User: The target is a DNA-directed DNA polymerase from Lactobacillaceae, possibly just one domain: MESLQTEQPKVVQEFQKIISSNMLSHAYLIDSASSKVRQQMAIWLAQSQFCENLQDGAPDQTCQKCRTIALGDNPDVLEVETEKQSIGVDDIKFFKKEANMTATQGKRRILIIDEAEKMTNAASNNLLKTIEEPEGNLMIILLADSAKQLLPTIQSRVQIFHLSNKSNEEEIESLINEGFKKEQAENALKVTDIKYLESITADKYQSLLTAITNWLKEINKQKINSFIDIQTDIMPLVENKNQQHLVFDMLNQMFSDILSIRYNLEKSTLTTQDLLSNKGIKKIVKMSDDLFTAEQMWKSNVSFQAILEDLSLKFVD

The starting design is a 65-residue minibinder: SKKERVIKIFLFYLRLLERNGGDPEDFEEMEDVFEDFLRTDPDLDEKKLIKLLEKFMEEFLKRKQ

Structure prediction before any mutation:
């Protein structure tokens, strides 16, 4: 309650201005590494739409309507959470339909989707249509660990609010204190969120990047030894799920870097060379799609090593 | 940066084309759309790129019918 206004004063003030000026969008993306913090912000924003005692756009959080929303008992505020590894299109359709059935015509309805990075492509595309052409008076609040993990097409169509207690400079300094060089820290924060870099040394980060780079080079040369490199070169460097997540983030960035190189954008983060120069664009796109599928399988508890070994075979082929 | 975001948008539509059975000529055509966008829009307007690639996909899917 008072913790949110104290810990996120700039974001709260910005929303107060938006609410007071009646300039609310129909869709927002709010990210924070803290699930509790981003959920508190979403509840605060929902309360602002029903509170009878708004003060400069801020809900009082003490009236019956604010208490009802905080308890999850308001039928016009729907929260989508799942114990599953993914949020499918049927989940999104169900909650949109339920939101329409619980409100009278013209009444504000709020759909909160936490862990929005769990949305499948089909779920995301269905939601994108609603963001572009909202149904009635529906407001969508997307919550994620990091906005970077959502489809770029969603990111470009919603207003994004970051609930971080640290500035970018503070995150860079934290990594420098862990032994990262400044440029290395800056690049790492473009690739992944700071939370996946906690507990990893600068030397291990660089060793992992080198191992992945060499793995892709062997794939480019169609060497089956890339399969063996998973066990010998990559797996010894990956100790936990956060570091497994980092591998996927590094790979996704490398595909983006390769495309940037091919189209002369000269924006590179991890590599300045086209590591897959022997592959045509259609094959690279297939490989990128296979990586996305593999990441979804990993989120569904398939073995990380088995996934990378399967990718090695698909990429070489 | 805007350059990184437009690359990610392009990759998303390239994946969509692959999933819908695009052949190598379809990929060359989408590449042409993206390269023309880069040449003619120095501000890298993301909404304009999305409209161009959506139009491409609509026309592609009609040809598949």
């Amino acid at each position: 309650m008072e913790s949110l206004q104290t810990e996120q004063p700039k974001v709260v003030q910005e929303f107060q201005k938006i609410i007071s000026s009646n300039m609310l969008s129909h869709a927002y993306l709010i990210d924070s590494a803290s699930s509790k913090v981003r959920q508190q912000m979403a509840i605060w924003l929902a309360q602002s739409q029903f509170c009878e005692n708004l003060q400069d756009g801020a809900p009082d959080q003490t009236c019956q309507k604010c208490r009802t929303i905080a308890l999850g008992d308001n039928p016009d505020v729907l929260e989508v959470e799942t114990e599953k590894q993914s949020i499918g299109v049927d989940d999104i359709k169900f909650f949109k339909k339920e939101a329409n059935m619980t409100a009278t015509q013209g009444k504000r309805r709020i759909l909160i989707i936490d862990e929005a990075e769990k949305m499948t492509n089909a779920a995301s595309n269905n939601l994108l249509k609603t963001i572009e052409e909202p149904e009635g008076n529906l407001m969508i609040i997307l919550l994620a660990d990091s906005a970077k993990q959502l489809l770029p097409t969603i990111q470009s169509r919603v207003q994004i609010f970051h609930l971080s207690n640290k500035s970018n400079e503070e995150e860079i300094e934290s990594l420098i204190n862990e032994g990262f060089k400044k440029e290395q820290a800056e690049n790492a924060l473009k690739v992944t969120d700071i939370k996946y870099l906690e507990s990893i040394t600068a030397d291990k980060y660089q060793s992992l990047l080198t191992a992945i780079t060499n793995w892709l080079k062997e794939i480019n040369k169609q060497k089956i030894n890339s399969f063996i490199d998973i066990q010998t070169d990559i797996m010894p460097l990956v100790e936990n799920k956060n570091q497994q997540h980092l591998v996927f983030d590094m790979l996704n960035q490398m595909f983006s870097d390769i495309l940037s190189i091919r189209y002369n954008l000269e924006k590179s983060t991890l590599t300045t060379q086209d590591l897959l120069s022997n592959k045509g664009i259609k094959k690279i796109v297939k490989m990128s799609d296979d990586l996305f599928t593999a990441e979804q399988m990993w989120k569904s508890n398939v073995s990380f090593q088995a996934i990378l070994e399967d990718l090695s075979l698909k990429f070489v082929d | 940066s805007k350059k990184e975001r437009v690359i990610k948008i392009f990759l998303f539509y390239l994946r969509l084309l692959e999933r819908n059975g695009g052949d190598p000529e379809d990929f060359e055509e989408m590449e042409d759309v993206f390269e023309d966008f880069l040449r003619t829009d120095p501000d890298l307007d993301e909404k304009k790129l999305i409209k161009l690639l959506e139009k491409f996909m609509e026309e592609f899917l009609k040809r598949k019918q």

Where does it sit?

Advisor: Its first two helices lie against a mostly helical patch of the target, including L259, Y263, I281 and V285, with K282 and D289 supplying charge. All structures here are computed, and every binding outcome comes from a predicted interface rather than a measurement.

User: Take F10->R/G22->N/E31->L. Binder F10 packs against target Y263, G22's backbone hydrogen-bonds to K282, and E31 hydrogen-bonds to Y263 and touches I281. Would this be expected to raise or lower binding?

Advisor: Lower it sharply, most likely. The mutant has no reliable pose. Changing two of Y263's partners may be responsible, but no substitution is isolated.

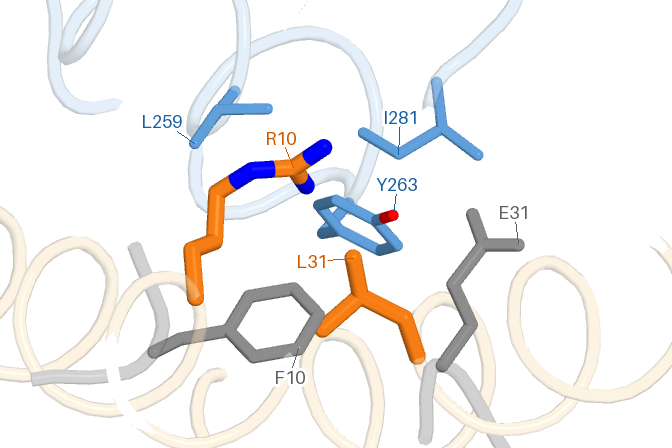
E31->L and F10->R on the parent's pose near target L259, Y263 and I281, with old side chains gray, new ones orange and target residues blue. Here and below, any dashes link polar atoms that lie close in one sampled model; the text goes by what most predictions agree on, which may be fewer bonds.

User: Binder L38, in helix 2, rests on target L265. If I introduce L38->I, does binding go down?

Advisor: No, it is predicted to hold about steady. Isoleucine still reaches L265, so either hydrophobic shape seems to serve. The parent sequence keeps L38.

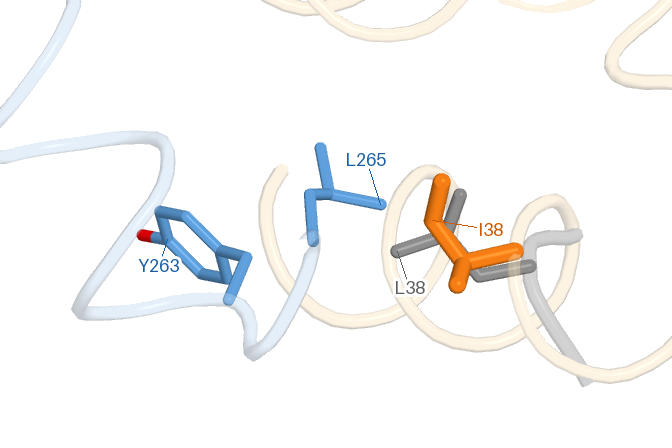
L38->I beside target Y263 and L265.

User: Consider F27->L, where the helix 2 phenylalanine lies against target K282 and V285. Does it raise, lower or preserve binding?

Advisor: Lowers it greatly in the prediction, leaving no dependable pose. In this parent sequence, the smaller leucine may fill that space too poorly.

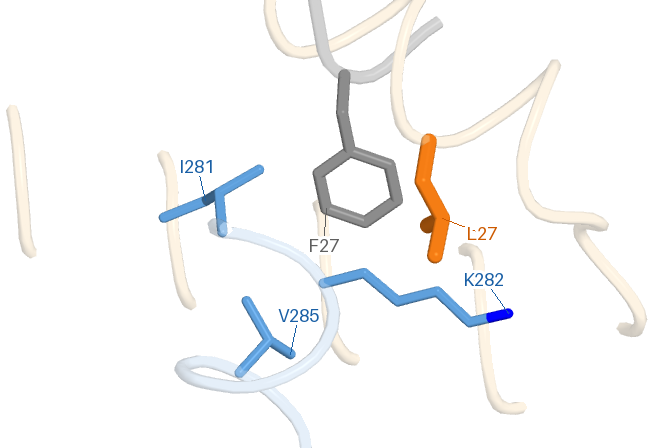
F27->L near target I281, K282 and V285.

User: Binder F27 contacts target K282 and V285, while E31 and F34 both meet Y263. Determine whether binding rises after F27->L/E31->D/F34->H.

Advisor: No, predicted binding falls steeply and the placement is uncertain. F27->L does that alone, so this says little about the other two.

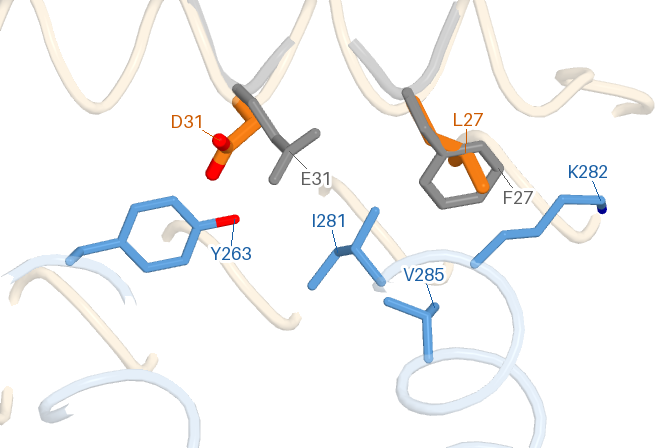
F27->L and E31->D on the parent's pose, near target Y263, I281, K282 and V285.

User: Binder F10 covers target Y263, and F27 covers K282 and V285. Which way would F10->A/F27->D be expected to move binding?

Advisor: Far down, most likely, with no trustworthy pose. Both rings go and a charge arrives near V285, which plausibly costs hydrophobic packing. The starting design remains the parent sequence.

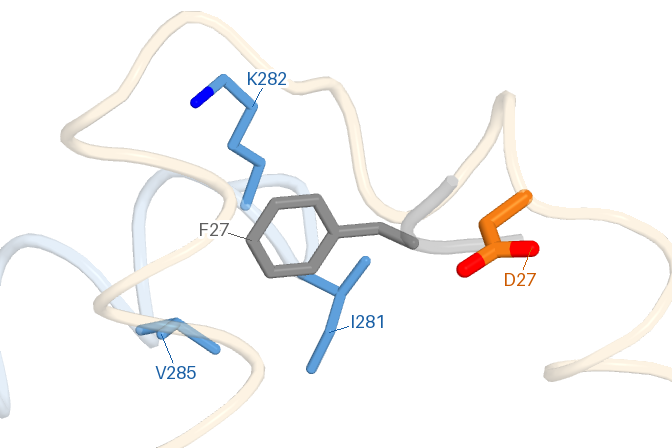
F27->D on the parent's pose, near target I281, K282 and V285.

User: In helix 1, K3 touches target K267 and F10 touches Y263. If I introduce K3->E/F10->L, does binding drop?

Advisor: No, predicted binding goes up. E3 contacts L265 and K267, and L10 still meets Y263. Removing a positive charge beside a target lysine may help, though either substitution could account for the gain. Both enter the parent sequence.

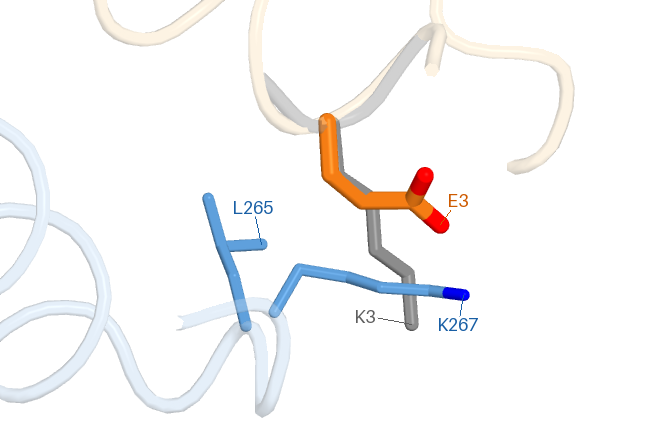
K3->E near target L265 and K267, with the old binder laid onto the new pose.

User: Consider E31->D alone, at the glutamate that hydrogen-bonds to target Y263 and leans on I281. Is binding raised, lowered or preserved?

Advisor: Lowered severely, by the prediction, and no pose is convincing. Aspartate keeps the charge but is one carbon shorter, suggesting that reach to Y263 matters.

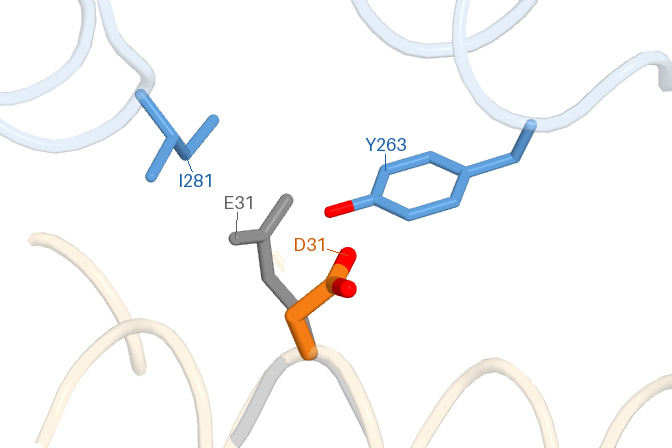
E31->D on the parent's pose, by target Y263 and I281.

User: Binder R19, in helix 1, forms a salt bridge with target D289. Determine whether binding rises after R19->Y.

Advisor: No, it is predicted to fall. Y19 finds no lasting contact, and binder E18 loses touch with K286. The likely cost is the salt bridge, which neutral tyrosine cannot make.

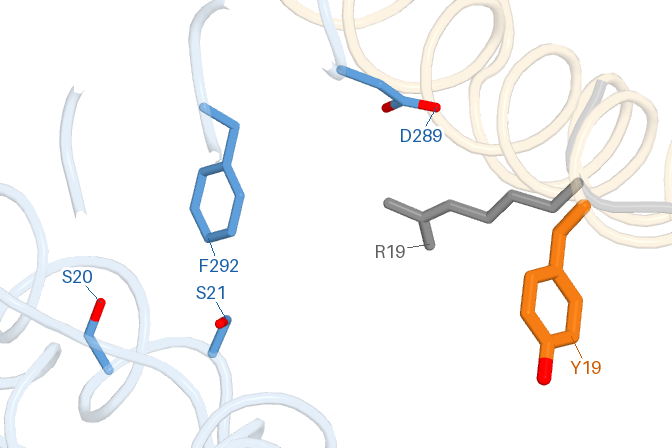
R19->Y with target S20, S21, D289 and F292.

User: Binder P24, early in helix 2, sits against target K282. Would P24->E be expected to raise or lower binding?

Advisor: Raise it substantially, most likely. E24 still packs against K282, while E3 loses its K267 contact. An acid beside that lysine may be favorable, but no salt bridge appears, so the contacts don't explain the size of the gain. The parent sequence takes E24.

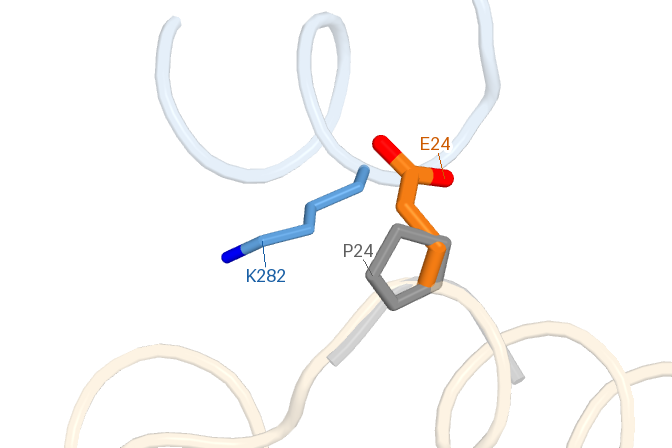
P24->E beside target K282.

User: Binder E18 forms a salt bridge with target K282 and touches K286; K47, in helix 3, has no stable contact. With E18->Y/K47->N, does binding go down?

Advisor: No, it goes up in the prediction. Y18 lies across V285, K286 and D289, while N47 makes no lasting contact. Binder R15 trades its hydrogen bond to S288 for a salt bridge with D289 and packing against F292. The ring's broader coverage is a plausible cause, though untested alone. Both substitutions carry forward.

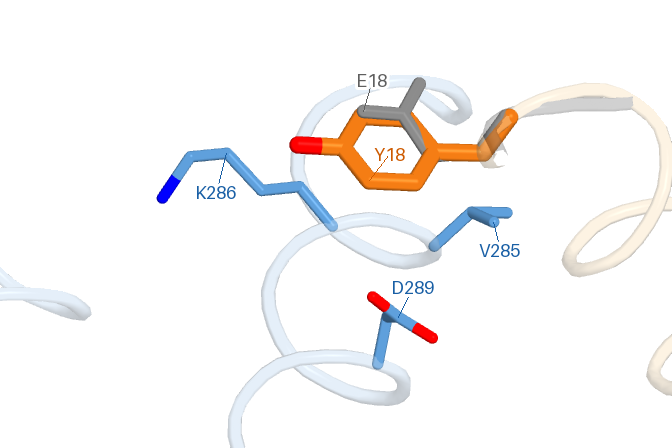
E18->Y near target V285, K286 and D289, with the old binder laid onto the new pose.

User: Consider F12->Y/E35->L. Binder F12 currently has no consistent contact, and E35 packs against target Y263. Does this raise, lower or preserve binding?

Advisor: Roughly preserves predicted binding. Y12 stays uninvolved and L35 keeps the Y263 contact, which apparently needs no charge. Neither is adopted here.

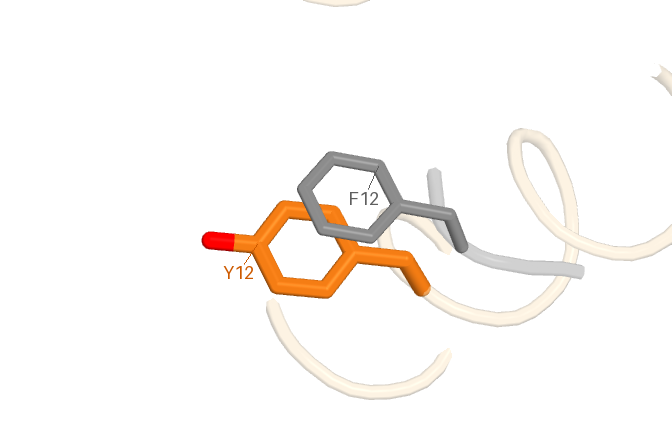
F12->Y, with no target residue close enough to draw.

User: Binder R19 pairs with target D289, and E35 rests on Y263. Determine whether binding rises after R19->M/E35->N.

Advisor: No, a large fall is predicted. M19 has no steady partner and N35 only grazes Y263, although F12 gains T153. Losing the salt bridge again probably hurts, and the shorter residue at 35 may add to it.

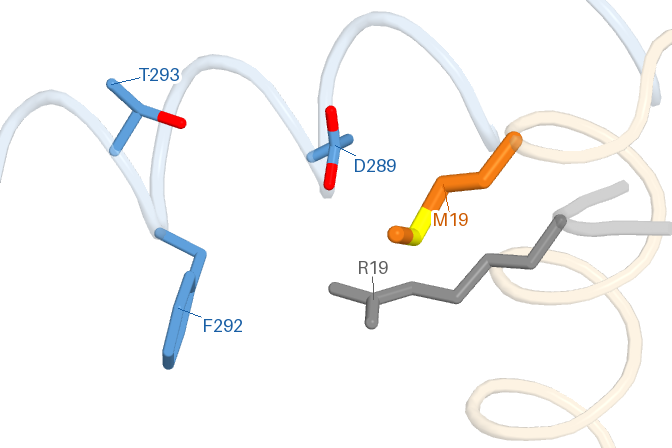
R19->M near target D289, F292 and T293.

User: Binder I7 contacts target S256, L259, S260 and L265; F27 contacts K282 and V285; E35 contacts Y263. What would I7->V/F27->L/E35->L be expected to do to binding?

Advisor: Raise it, most likely, and this becomes the parent sequence. V7 gives up only L265, L27 keeps only K282, and L35 stays on Y263. Binder K8 gains S256 and a hydrogen bond to Q253, and F12 gains T153, while the R15 contact with V285 and the G22 bond to K282 disappear. Perhaps the smaller valine lets helix 1 settle differently, but the credit cannot be divided. F27->L is very damaging in the starting design, so its effect seems to depend on the surrounding sequence.

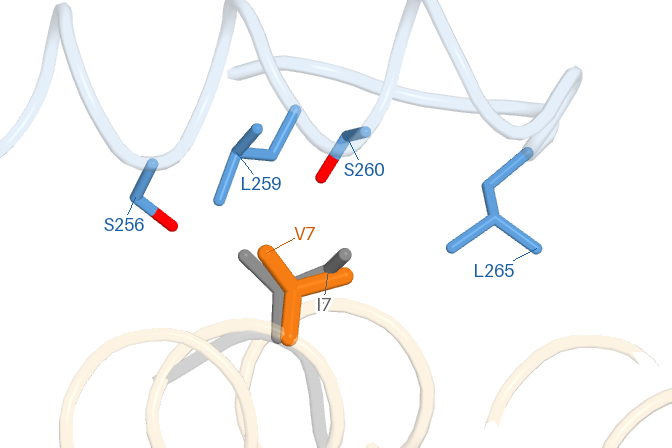
I7->V near target S256, L259, S260 and L265, with the old binder laid onto the new pose.

User: Binder L14 packs against target V285, and E24 against K282. If I introduce L14->K/E24->Y, does binding go down?

Advisor: Yes, predicted binding drops sharply, with no credible pose. Placing a charge against valine or removing the acid beside K282 could each be responsible.

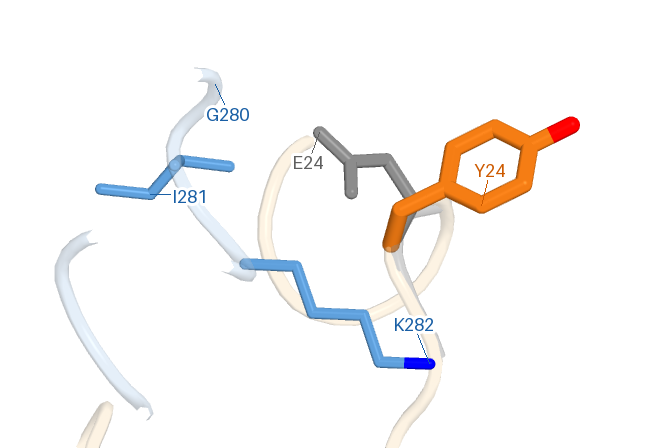
E24->Y on the parent's pose, near target G280, I281 and K282.

User: Consider R15->Y/E28->L/E46->R. Binder R15 spans target S288, D289 and F292, E28 just brushes I281, and E46 touches S156. Is binding raised, lowered or preserved?

Advisor: Lowered greatly, the prediction says, and the pose is unresolved. R15 has the broadest contacts of the three, making its loss the leading suspect, though that is unproven.

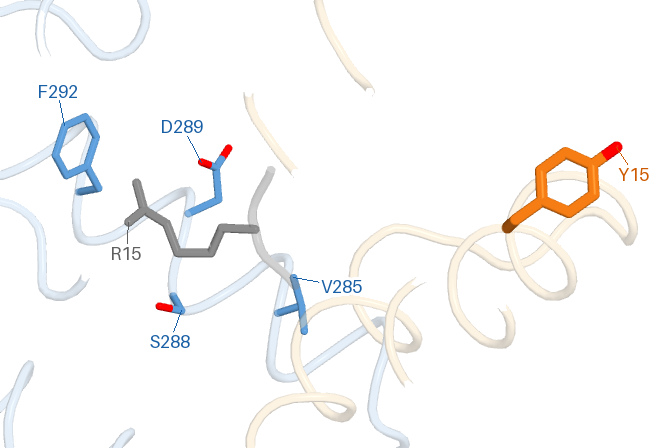
R15->Y on the parent's pose, near target V285, S288, D289 and F292.

User: Binder E31 still hydrogen-bonds to target Y263 and touches I281. Determine whether binding rises after E31->F.

Advisor: No, it falls steeply in the prediction, without a reliable pose. Phenylalanine is bulkier and cannot accept that hydrogen bond. Together with the aspartate result, this suggests the position needs both reach and a polar tip.

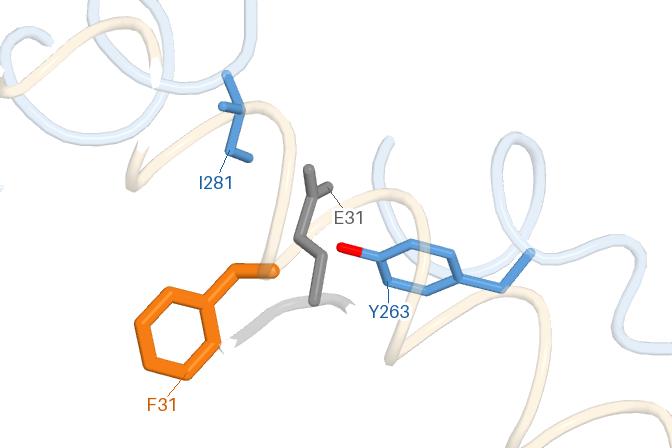
E31->F on the parent's pose, by target Y263 and I281.

User: Which design is best overall?

Advisor: The one carrying K3->E/I7->V/F10->L/E18->Y/P24->E/F27->L/E35->L/K47->N. It has a confidently modelled interface and is predicted to bind far better than the start: SKEERVVKILLFYLRLLYRNGGDEEDLEEMEDVFLDFLRTDPDLDENKLIKLLEKFMEEFLKRKQ

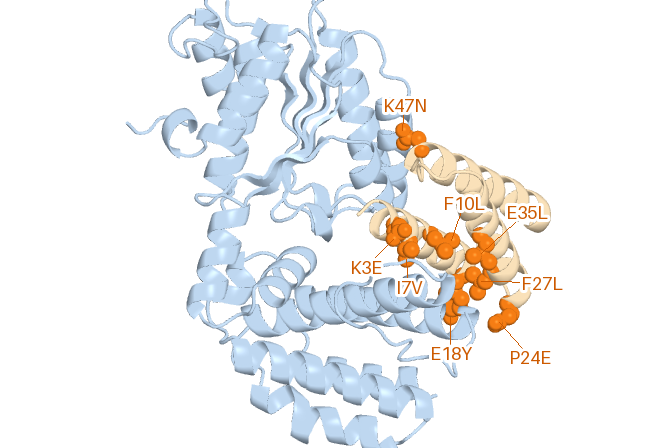
The final complex, with the target pale blue, the binder pale orange and side chains that differ from the start as orange spheres.

User: What does this target want from a binder?

Advisor: The predictions favor surrounding target Y263 with a hydrogen-bonding glutamate at binder position 31 and hydrophobic side chains at 10 and 34, with leucine or glutamate at 35. They also favor glutamate at 24 beside target K282, and arginine at 19 facing D289. With less certainty, they support R15, a tyrosine at 18 lying over V285 and K286, and an acid at 3.

Aliphatic residues at binder positions 7, 11, 14 and 38 cover the target's L259, V285 and L265. The predictions argue against shortening E31 or making it hydrophobic, neutralizing R19 and, more tentatively, putting charges at 10, 14 or 27. Shrinking F27 to leucine looks acceptable only alongside other substitutions.